Mutational analysis of a helical minibinder against a bacterial 2Fe-2S ferredoxin domain

The site on this bacterial 2Fe-2S ferredoxin-type domain-containing protein posed a mixed chemical problem. A binder had to cover nonpolar side chains and cysteine-bearing loops while accommodating exposed backbone and a series of acidic groups, which are costly to strip of water.

Target sequence: MTELDARVDAELETQSQAAEDQSPGAITIHLDGSTASVPPKPGETLLDSARRAGLGPPFSCEAGNCGTCMALLTEGRATMRTNDALTEDEVDEGYVLTCQAVPDTPTVTVTYDE

Starting binder, 66 residues: PSEKKIKFIKKLSKLYERMQDKIDEVLEEAKDAENDPEKAEVLKKMYEDLVEQQKNLKKFLLRRLQ

The predicted pose of the binder on its target:
Amino acid sequence: MTELDARVDAELETQSQAAEDQSPGAITIHLDGSTASVPPKPGETLLDSARRAGLGPPFSCEAGNCGTCMALLTEGRATMRTNDALTEDEVDEGYVLTCQAVPDTPTVTVTYDE
Amino acid sequence: PSEKKIKFIKKLSKLYERMQDKIDEVLEEAKDAENDPEKAEVLKKMYEDLVEQQKNLKKFLLRRLQ
Repeated sequence: MTELDARVDAELETQSQAAEDQSPGAITIHLDGSTASVPPKPGETLLDSARRAGLGPPFSCEAGNCGTCMALLTEGRATMRTNDALTEDEVDEGYVLTCQAVPDTPTVTVTYDE
Repeated sequence: PSEKKIKFIKKLSKLYERMQDKIDEVLEEAKDAENDPEKAEVLKKMYEDLVEQQKNLKKFLLRRLQ
């Protein structure tokens, strides 16, 4: 590998590793102007990920029927176990109930700040 | 505030209204259950839970406004 090729590969590896290393998980949450990331846990909801990240996410019913935990999904995909609060149009726009939403992709970003 | 933030706040307001509609429905059903104590107790618990949930939704809505 030439010296230039090694630098490019290291830059790409560093950027990829830096994203994972400096963002210690694939679940990123924006709340009240703060951003935190945690590694995903299998079966963990986005709300619980936000709690584990040290944020104070909004919640109430945690059953999918009040909508207090609503956030906008901006990266990745997640499936809601139950959704009795959001309309089909709201889900199509990217809104999720974080108390019910479990990541389907290794990287997910949600924001409560929009 | 940004257009996106206004849209998000409007979504929370719609949720608040939908929850009020649900509370109103539970109250109407409770009137019909005056002579059914088991049903009345279930509806009372439901009402209390919905009111608490709506109060918490309002807190979050106000948090977004301030």

Helix 1 of the binder lay across target M70, A85 and Y95, and helix 2 ran past target P58, S60 and Y112. All structures, gains, losses and neutral effects described here were estimated by computation, not measured. Each trial mutated the incumbent, the best design up to that point, and was compared with it.

Trial 1. K5R replaced a helix 1 lysine that grazed target E114. The variant's predicted engagement with the target remained about steady. The arginine packed against E114 without forming a salt bridge, so exchanging one flexible cation for another apparently added little. The starting design remained the incumbent.

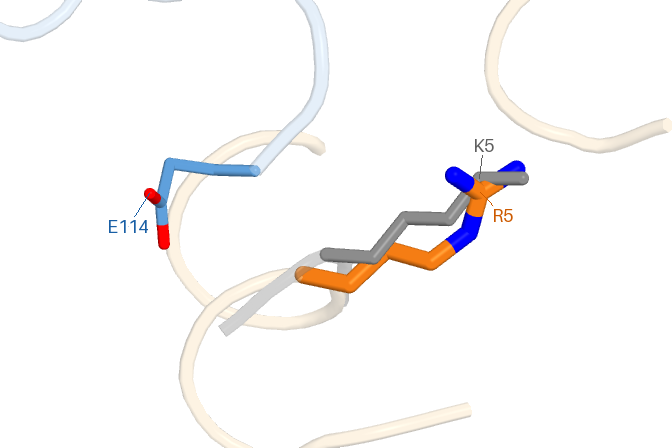
K5R beside target E114, with the old side chain in gray, the new one in orange and target residues in blue. Here and below, any dashes link polar atoms that lie close in one sampled model; a bond that most other predictions lack is treated as absent in the text.

Trial 2. K4V altered the neighboring lysine, which also lay in light contact with target E114. The variant was predicted to engage the target less strongly than the incumbent did, and was dropped. No reliable binding pose emerged, leaving the cause open, although valine removes a positive charge near an acid and is a poorer helix former.

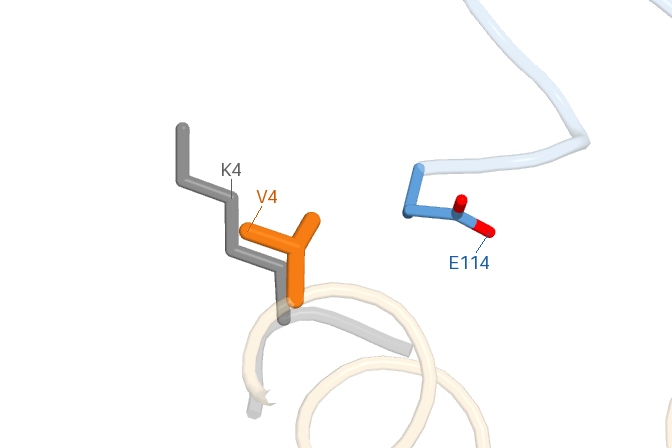
K4V and target E114.

Trial 3. L12M changed a helix 1 leucine packed against target M70. As a result, computed affinity roughly held. Methionine kept that contact, with minor shifts elsewhere, suggesting that either nonpolar side chain could cover M70. The mutation was not retained.

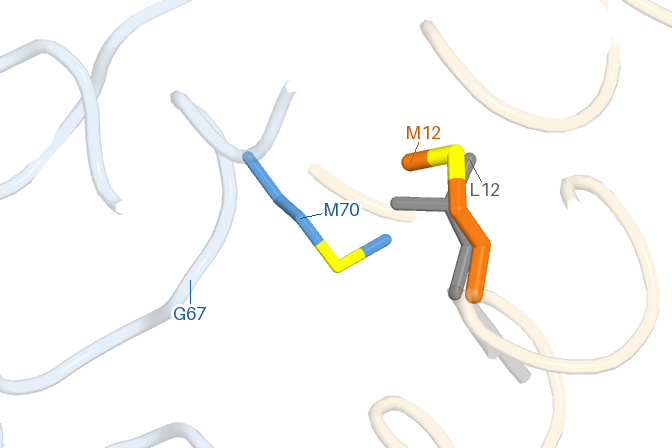
L12M with target G67 and M70.

Trial 4. K22T/R64H combined mutations on both helices. Binder K22 had brushed target N65, while R64 formed salt bridges with target D32 and D113 and a hydrogen bond to the Y112 backbone. Predicted engagement faded, and the pair was discarded. The complex could not be modelled with confidence. Losing arginine's charge beside these acids was a plausible cause, but could not be separated from K22T.

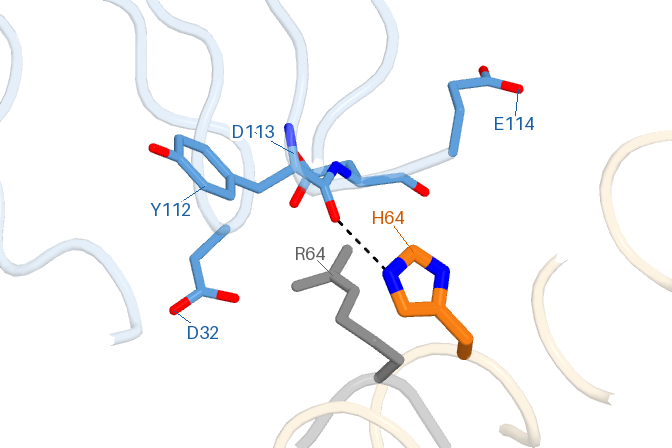
R64H with target D32, Y112, D113 and E114.

Trial 5. K11V replaced a helix 1 lysine that packed on target M70, E90 and Y95 and formed a salt bridge with E93. The variant was predicted to engage the target far more strongly than the incumbent did, and took its place. Valine kept the packing without the salt bridge, and binder K22 now packed against and hydrogen-bonded to target N65. A compact nonpolar group probably suited M70 and Y95 better than a long, charged one, and may have let the helix seat more closely.

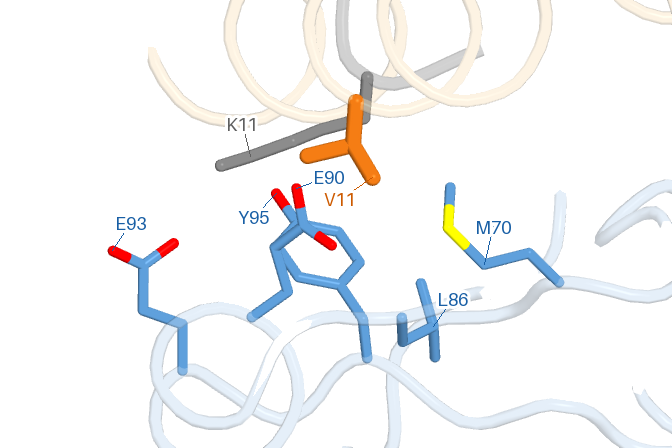
K11V with target M70, L86, E90, E93 and Y95.

Trial 6. D36E/R64L altered a binder loop aspartate with no persistent target contact and the arginine that engaged target D32, D113 and the Y112 backbone. Computed affinity decreased sharply, and the K11V design stayed in place. Residue 36 remained off the interface, while leucine only skimmed Y112. The loss of arginine's polar bonds was the likelier explanation, though neither mutation was tested alone.

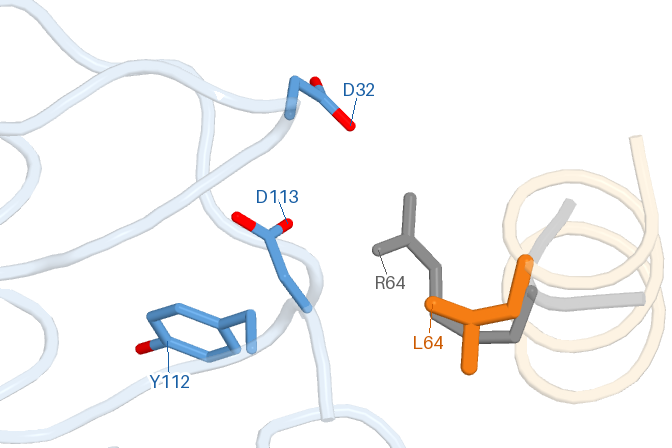
R64L with target D32, Y112 and D113.

Trial 7. R63K exchanged a helix 2 arginine that formed a salt bridge with target D32. Predicted engagement weakened, and the arginine was kept. Lysine preserved the bridge, but binder R64 lost its own to D32, and binder F8 and F60 came away from target Y112. Charge alone therefore seemed insufficient, and the broader guanidinium group may have helped position this end of the helix.

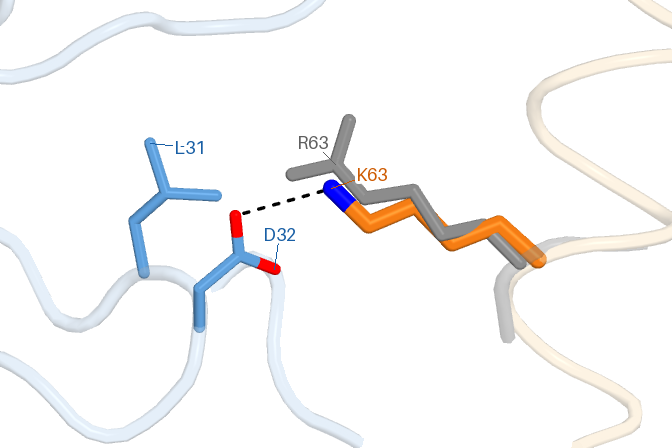
R63K with target L31 and D32.

Trial 8. R18L/L57F replaced a helix 1 arginine, which hydrogen-bonded to the target A85 backbone and paired with E90, and a helix 2 leucine that lightly touched target C66, G67 and T68. The variant was modelled as binding far less strongly than the incumbent and was rejected. L18 packed on A85 and F57 on G67 and T68, while binder K22 lost target N65. The added packing apparently did not replace the polar bonds, although crowding by phenylalanine was also possible.

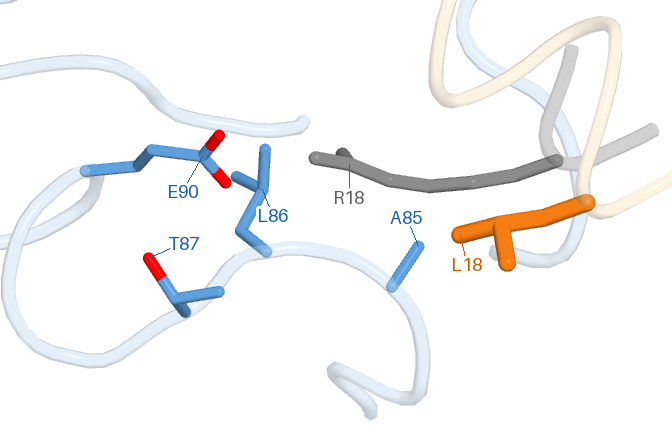
R18L with target A85, L86, T87 and E90.

Trial 9. R18K changed the same arginine, bound to target A85 and E90, while preserving its charge. Predicted affinity fell steeply, so R18 stayed. Lysine hydrogen-bonded to the target D84 backbone instead, binder K14 took over E90, and binder L15 lost its packing on target M70 and L86. Arginine's ability to span a backbone carbonyl and a carboxylate probably helped hold the adjacent nonpolar contacts together.

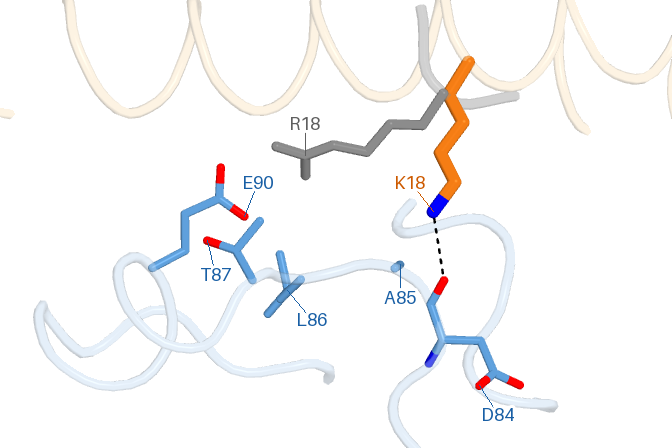
R18K with target D84, A85, L86, T87 and E90.

Trial 10. K5R/Q53S changed the lysine now resting on target E114 and a helix 2 glutamine that packed on target C61 and C66 and hydrogen-bonded to N65. Computed engagement dropped substantially, and the pair was set aside. R5 still packed on E114. Serine hydrogen-bonded to target S60 and, through its backbone, to T68, but lost C61 and N65. Since K5R had been neutral in the starting design, Q53S was the more probable cause, perhaps because serine was too short to reach C61.

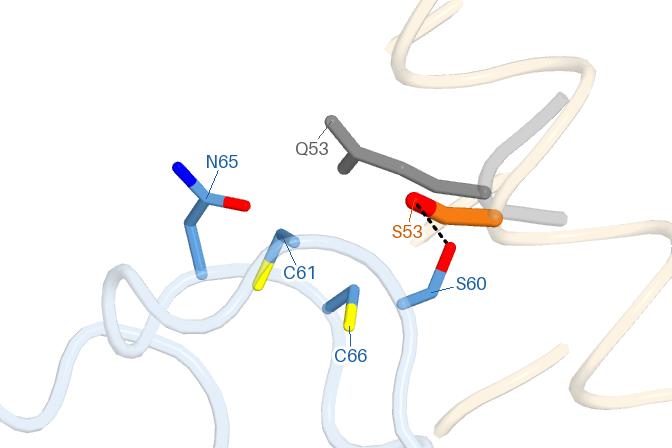
Q53S with target S60, C61, N65 and C66.

Trial 11. S2E/M19K altered a binder serine near the N terminus, which grazed target E114, and a helix 1 methionine packed on target C66. The variant was predicted to bind much less strongly than the incumbent and was not kept. E2 made no lasting contact. K19 stayed on C66 and hydrogen-bonded to the target N65 backbone, while binder K22 lost N65. Competition between the lysines, or repulsion between binder E2 and target E114, could have contributed.

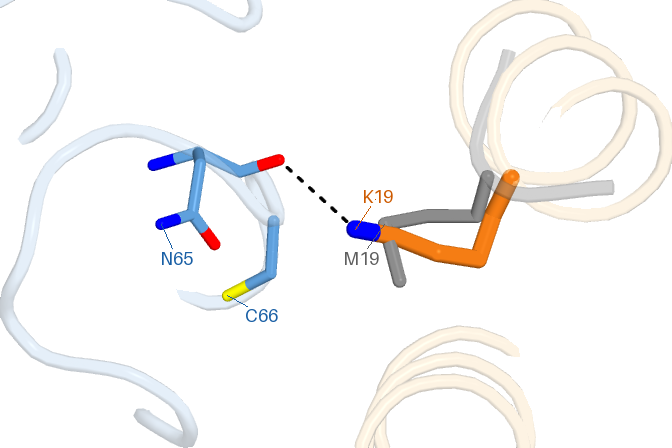
M19K with target N65 and C66.

Trial 12. E52R/R63Y replaced a helix 2 glutamate at the edge of target S60 and the arginine paired with target D32. Computed affinity decreased, leaving the incumbent unchanged. R52 found no stable partner, and tyrosine offered D32 a neutral hydrogen bond. As with R63K, binder F8 and F60 lost target Y112 and R64 lost D32, consistent with a supporting role for arginine at position 63, though E52R may have shared the cost.

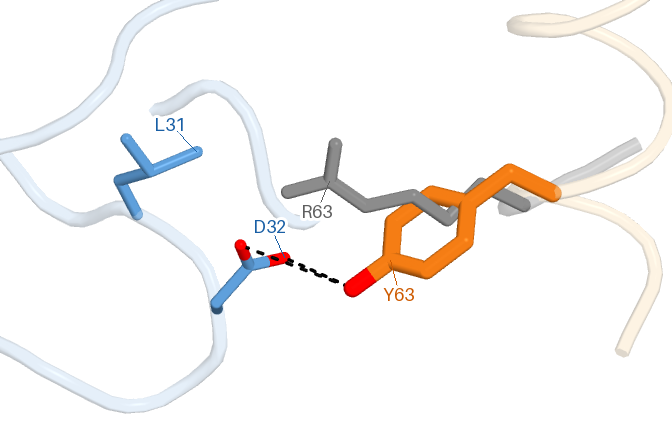
R63Y with target L31 and D32.

Trial 13. S2L/E52F placed nonpolar groups at binder positions that had made only glancing contact with target E114 and S60, respectively. Predicted engagement declined markedly, and both mutations were dropped. L2 had no consistent contact, F52 still only skimmed S60, and binder K22 stopped packing on target N65. These small changes did not explain the size of the loss.

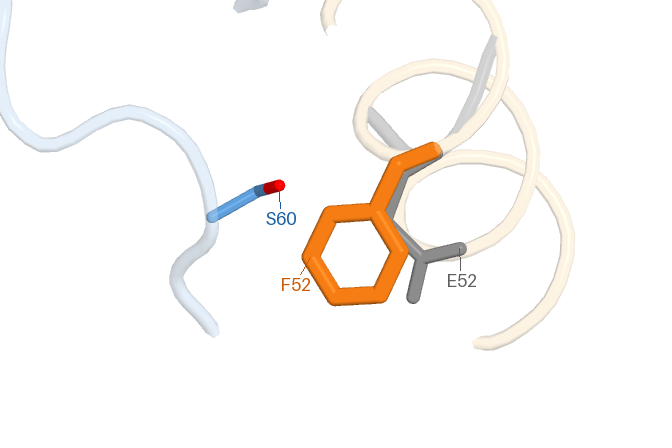
E52F and target S60.

Trial 14. Q53D/F60H changed the glutamine contacting target C61, N65 and C66, and a helix 2 phenylalanine packed on target P58, T68 and Y112. The variant was predicted to engage the target more strongly than the incumbent did, and replaced it. Aspartate packed on S60 and C61 and hydrogen-bonded to S60 and the C61 backbone. Histidine kept P58 and T68 but released Y112. A carboxylate is well suited to hydroxyl and backbone amide donors, which may explain the gain, but neither mutation could be credited separately.

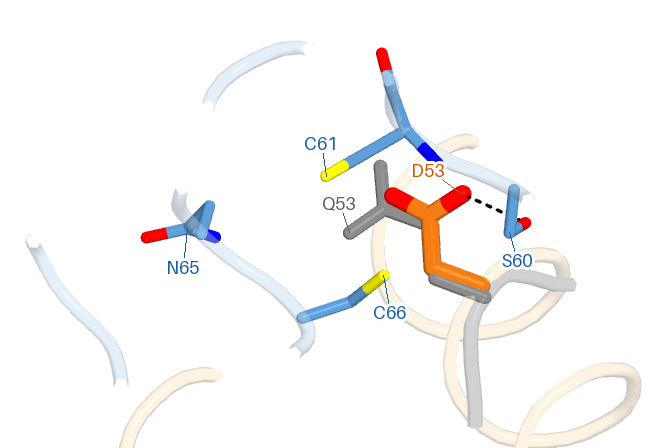
Q53D with target S60, C61, N65 and C66.

Trial 15. M19S/L57V shortened the binder residues packed on target C66 and T68, respectively. Computed affinity was about unchanged, and the Q53D/F60H incumbent stood. Serine left the interface, while valine packed on both C66 and T68 and made a backbone hydrogen bond to T68, possibly compensating. Binder K22 lost its side-chain hydrogen bond and packing with target N65, suggesting that these were not essential.

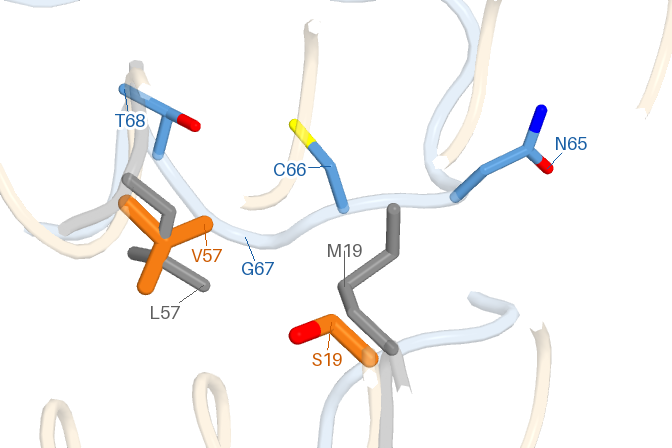
L57V and M19S with target N65, C66, G67 and T68.

Trial 16. L15F enlarged a helix 1 leucine seated among target G67, M70, A85 and L86. Predicted engagement fell sharply, and leucine was retained. Phenylalanine touched the same residues, but binder R18 lost its salt bridge to target E90 and binder K22 lost its hydrogen bonds to N65. The ring was probably too bulky to fit without displacing its neighbors.

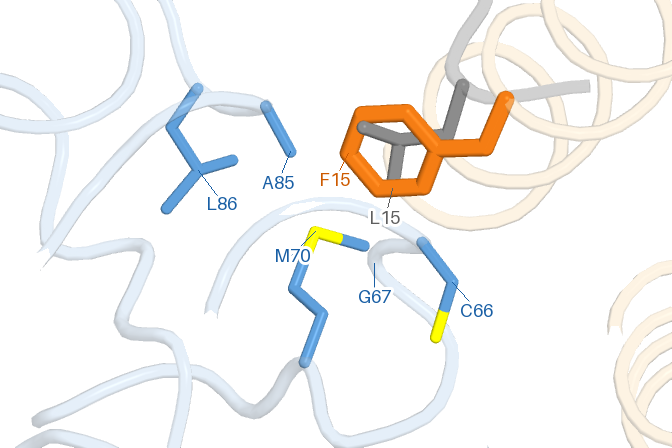
L15F with target C66, G67, M70, A85 and L86.

Trial 17. R18A removed the guanidinium group linking the target A85 backbone and E90. The variant was modelled as binding far less strongly than the incumbent and was discarded. Alanine made no sustained contact, and binder L15 again lost target M70 and L86. Binder K14 paired with E90, as in the leucine and lysine variants, and in no case did this appear to make up for the arginine.

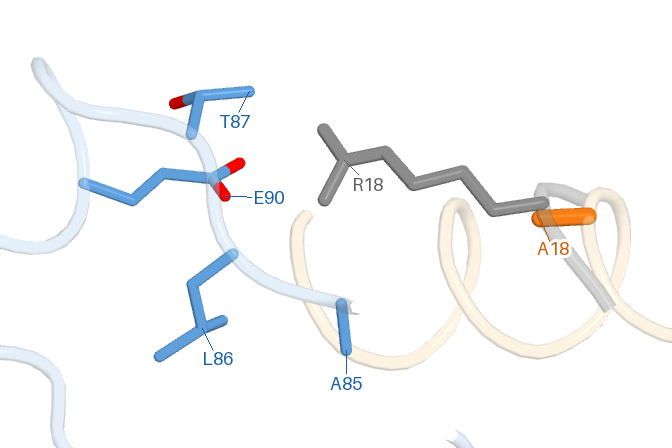
R18A with target A85, L86, T87 and E90.

The best design overall carried K11V/Q53D/F60H. Its interface was modelled with confidence, and its predicted binding was far stronger than that of the starting design.

Final sequence: PSEKKIKFIKVLSKLYERMQDKIDEVLEEAKDAENDPEKAEVLKKMYEDLVEDQKNLKKHLLRRLQ

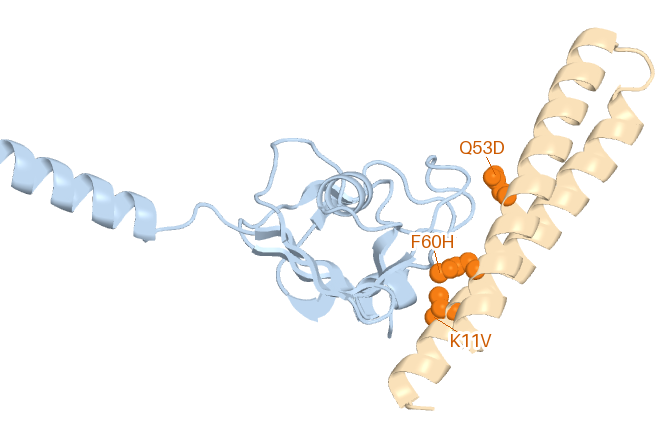
The whole final complex, with the target in pale blue, the binder in pale orange and side chains that differ from the start as orange spheres.

The predictions favored a closely fitted nonpolar center over target M70 and Y95, formed by binder F8 (never varied), valine at 11, leucine or methionine at 12, and leucine at 15. Around it, they favored arginine at binder position 18 for the target A85 backbone and E90, and arginines at 63 and 64 near target D32 and D113, although R64 was only varied alongside other mutations. Aspartate at 53, facing target S60 and C61, was favored together with histidine at 60 over target P58 and T68.

The predictions disfavored phenylalanine at binder position 15, valine at 4, and lysine in place of arginine at 18 or 63, despite the conserved charge. Nonpolar groups introduced together at the peripheral positions 2 and 52 also fared poorly. Overall, the models favored compact packing in the center, bordered by polar side chains matched in reach and geometry to the target's backbone and acids.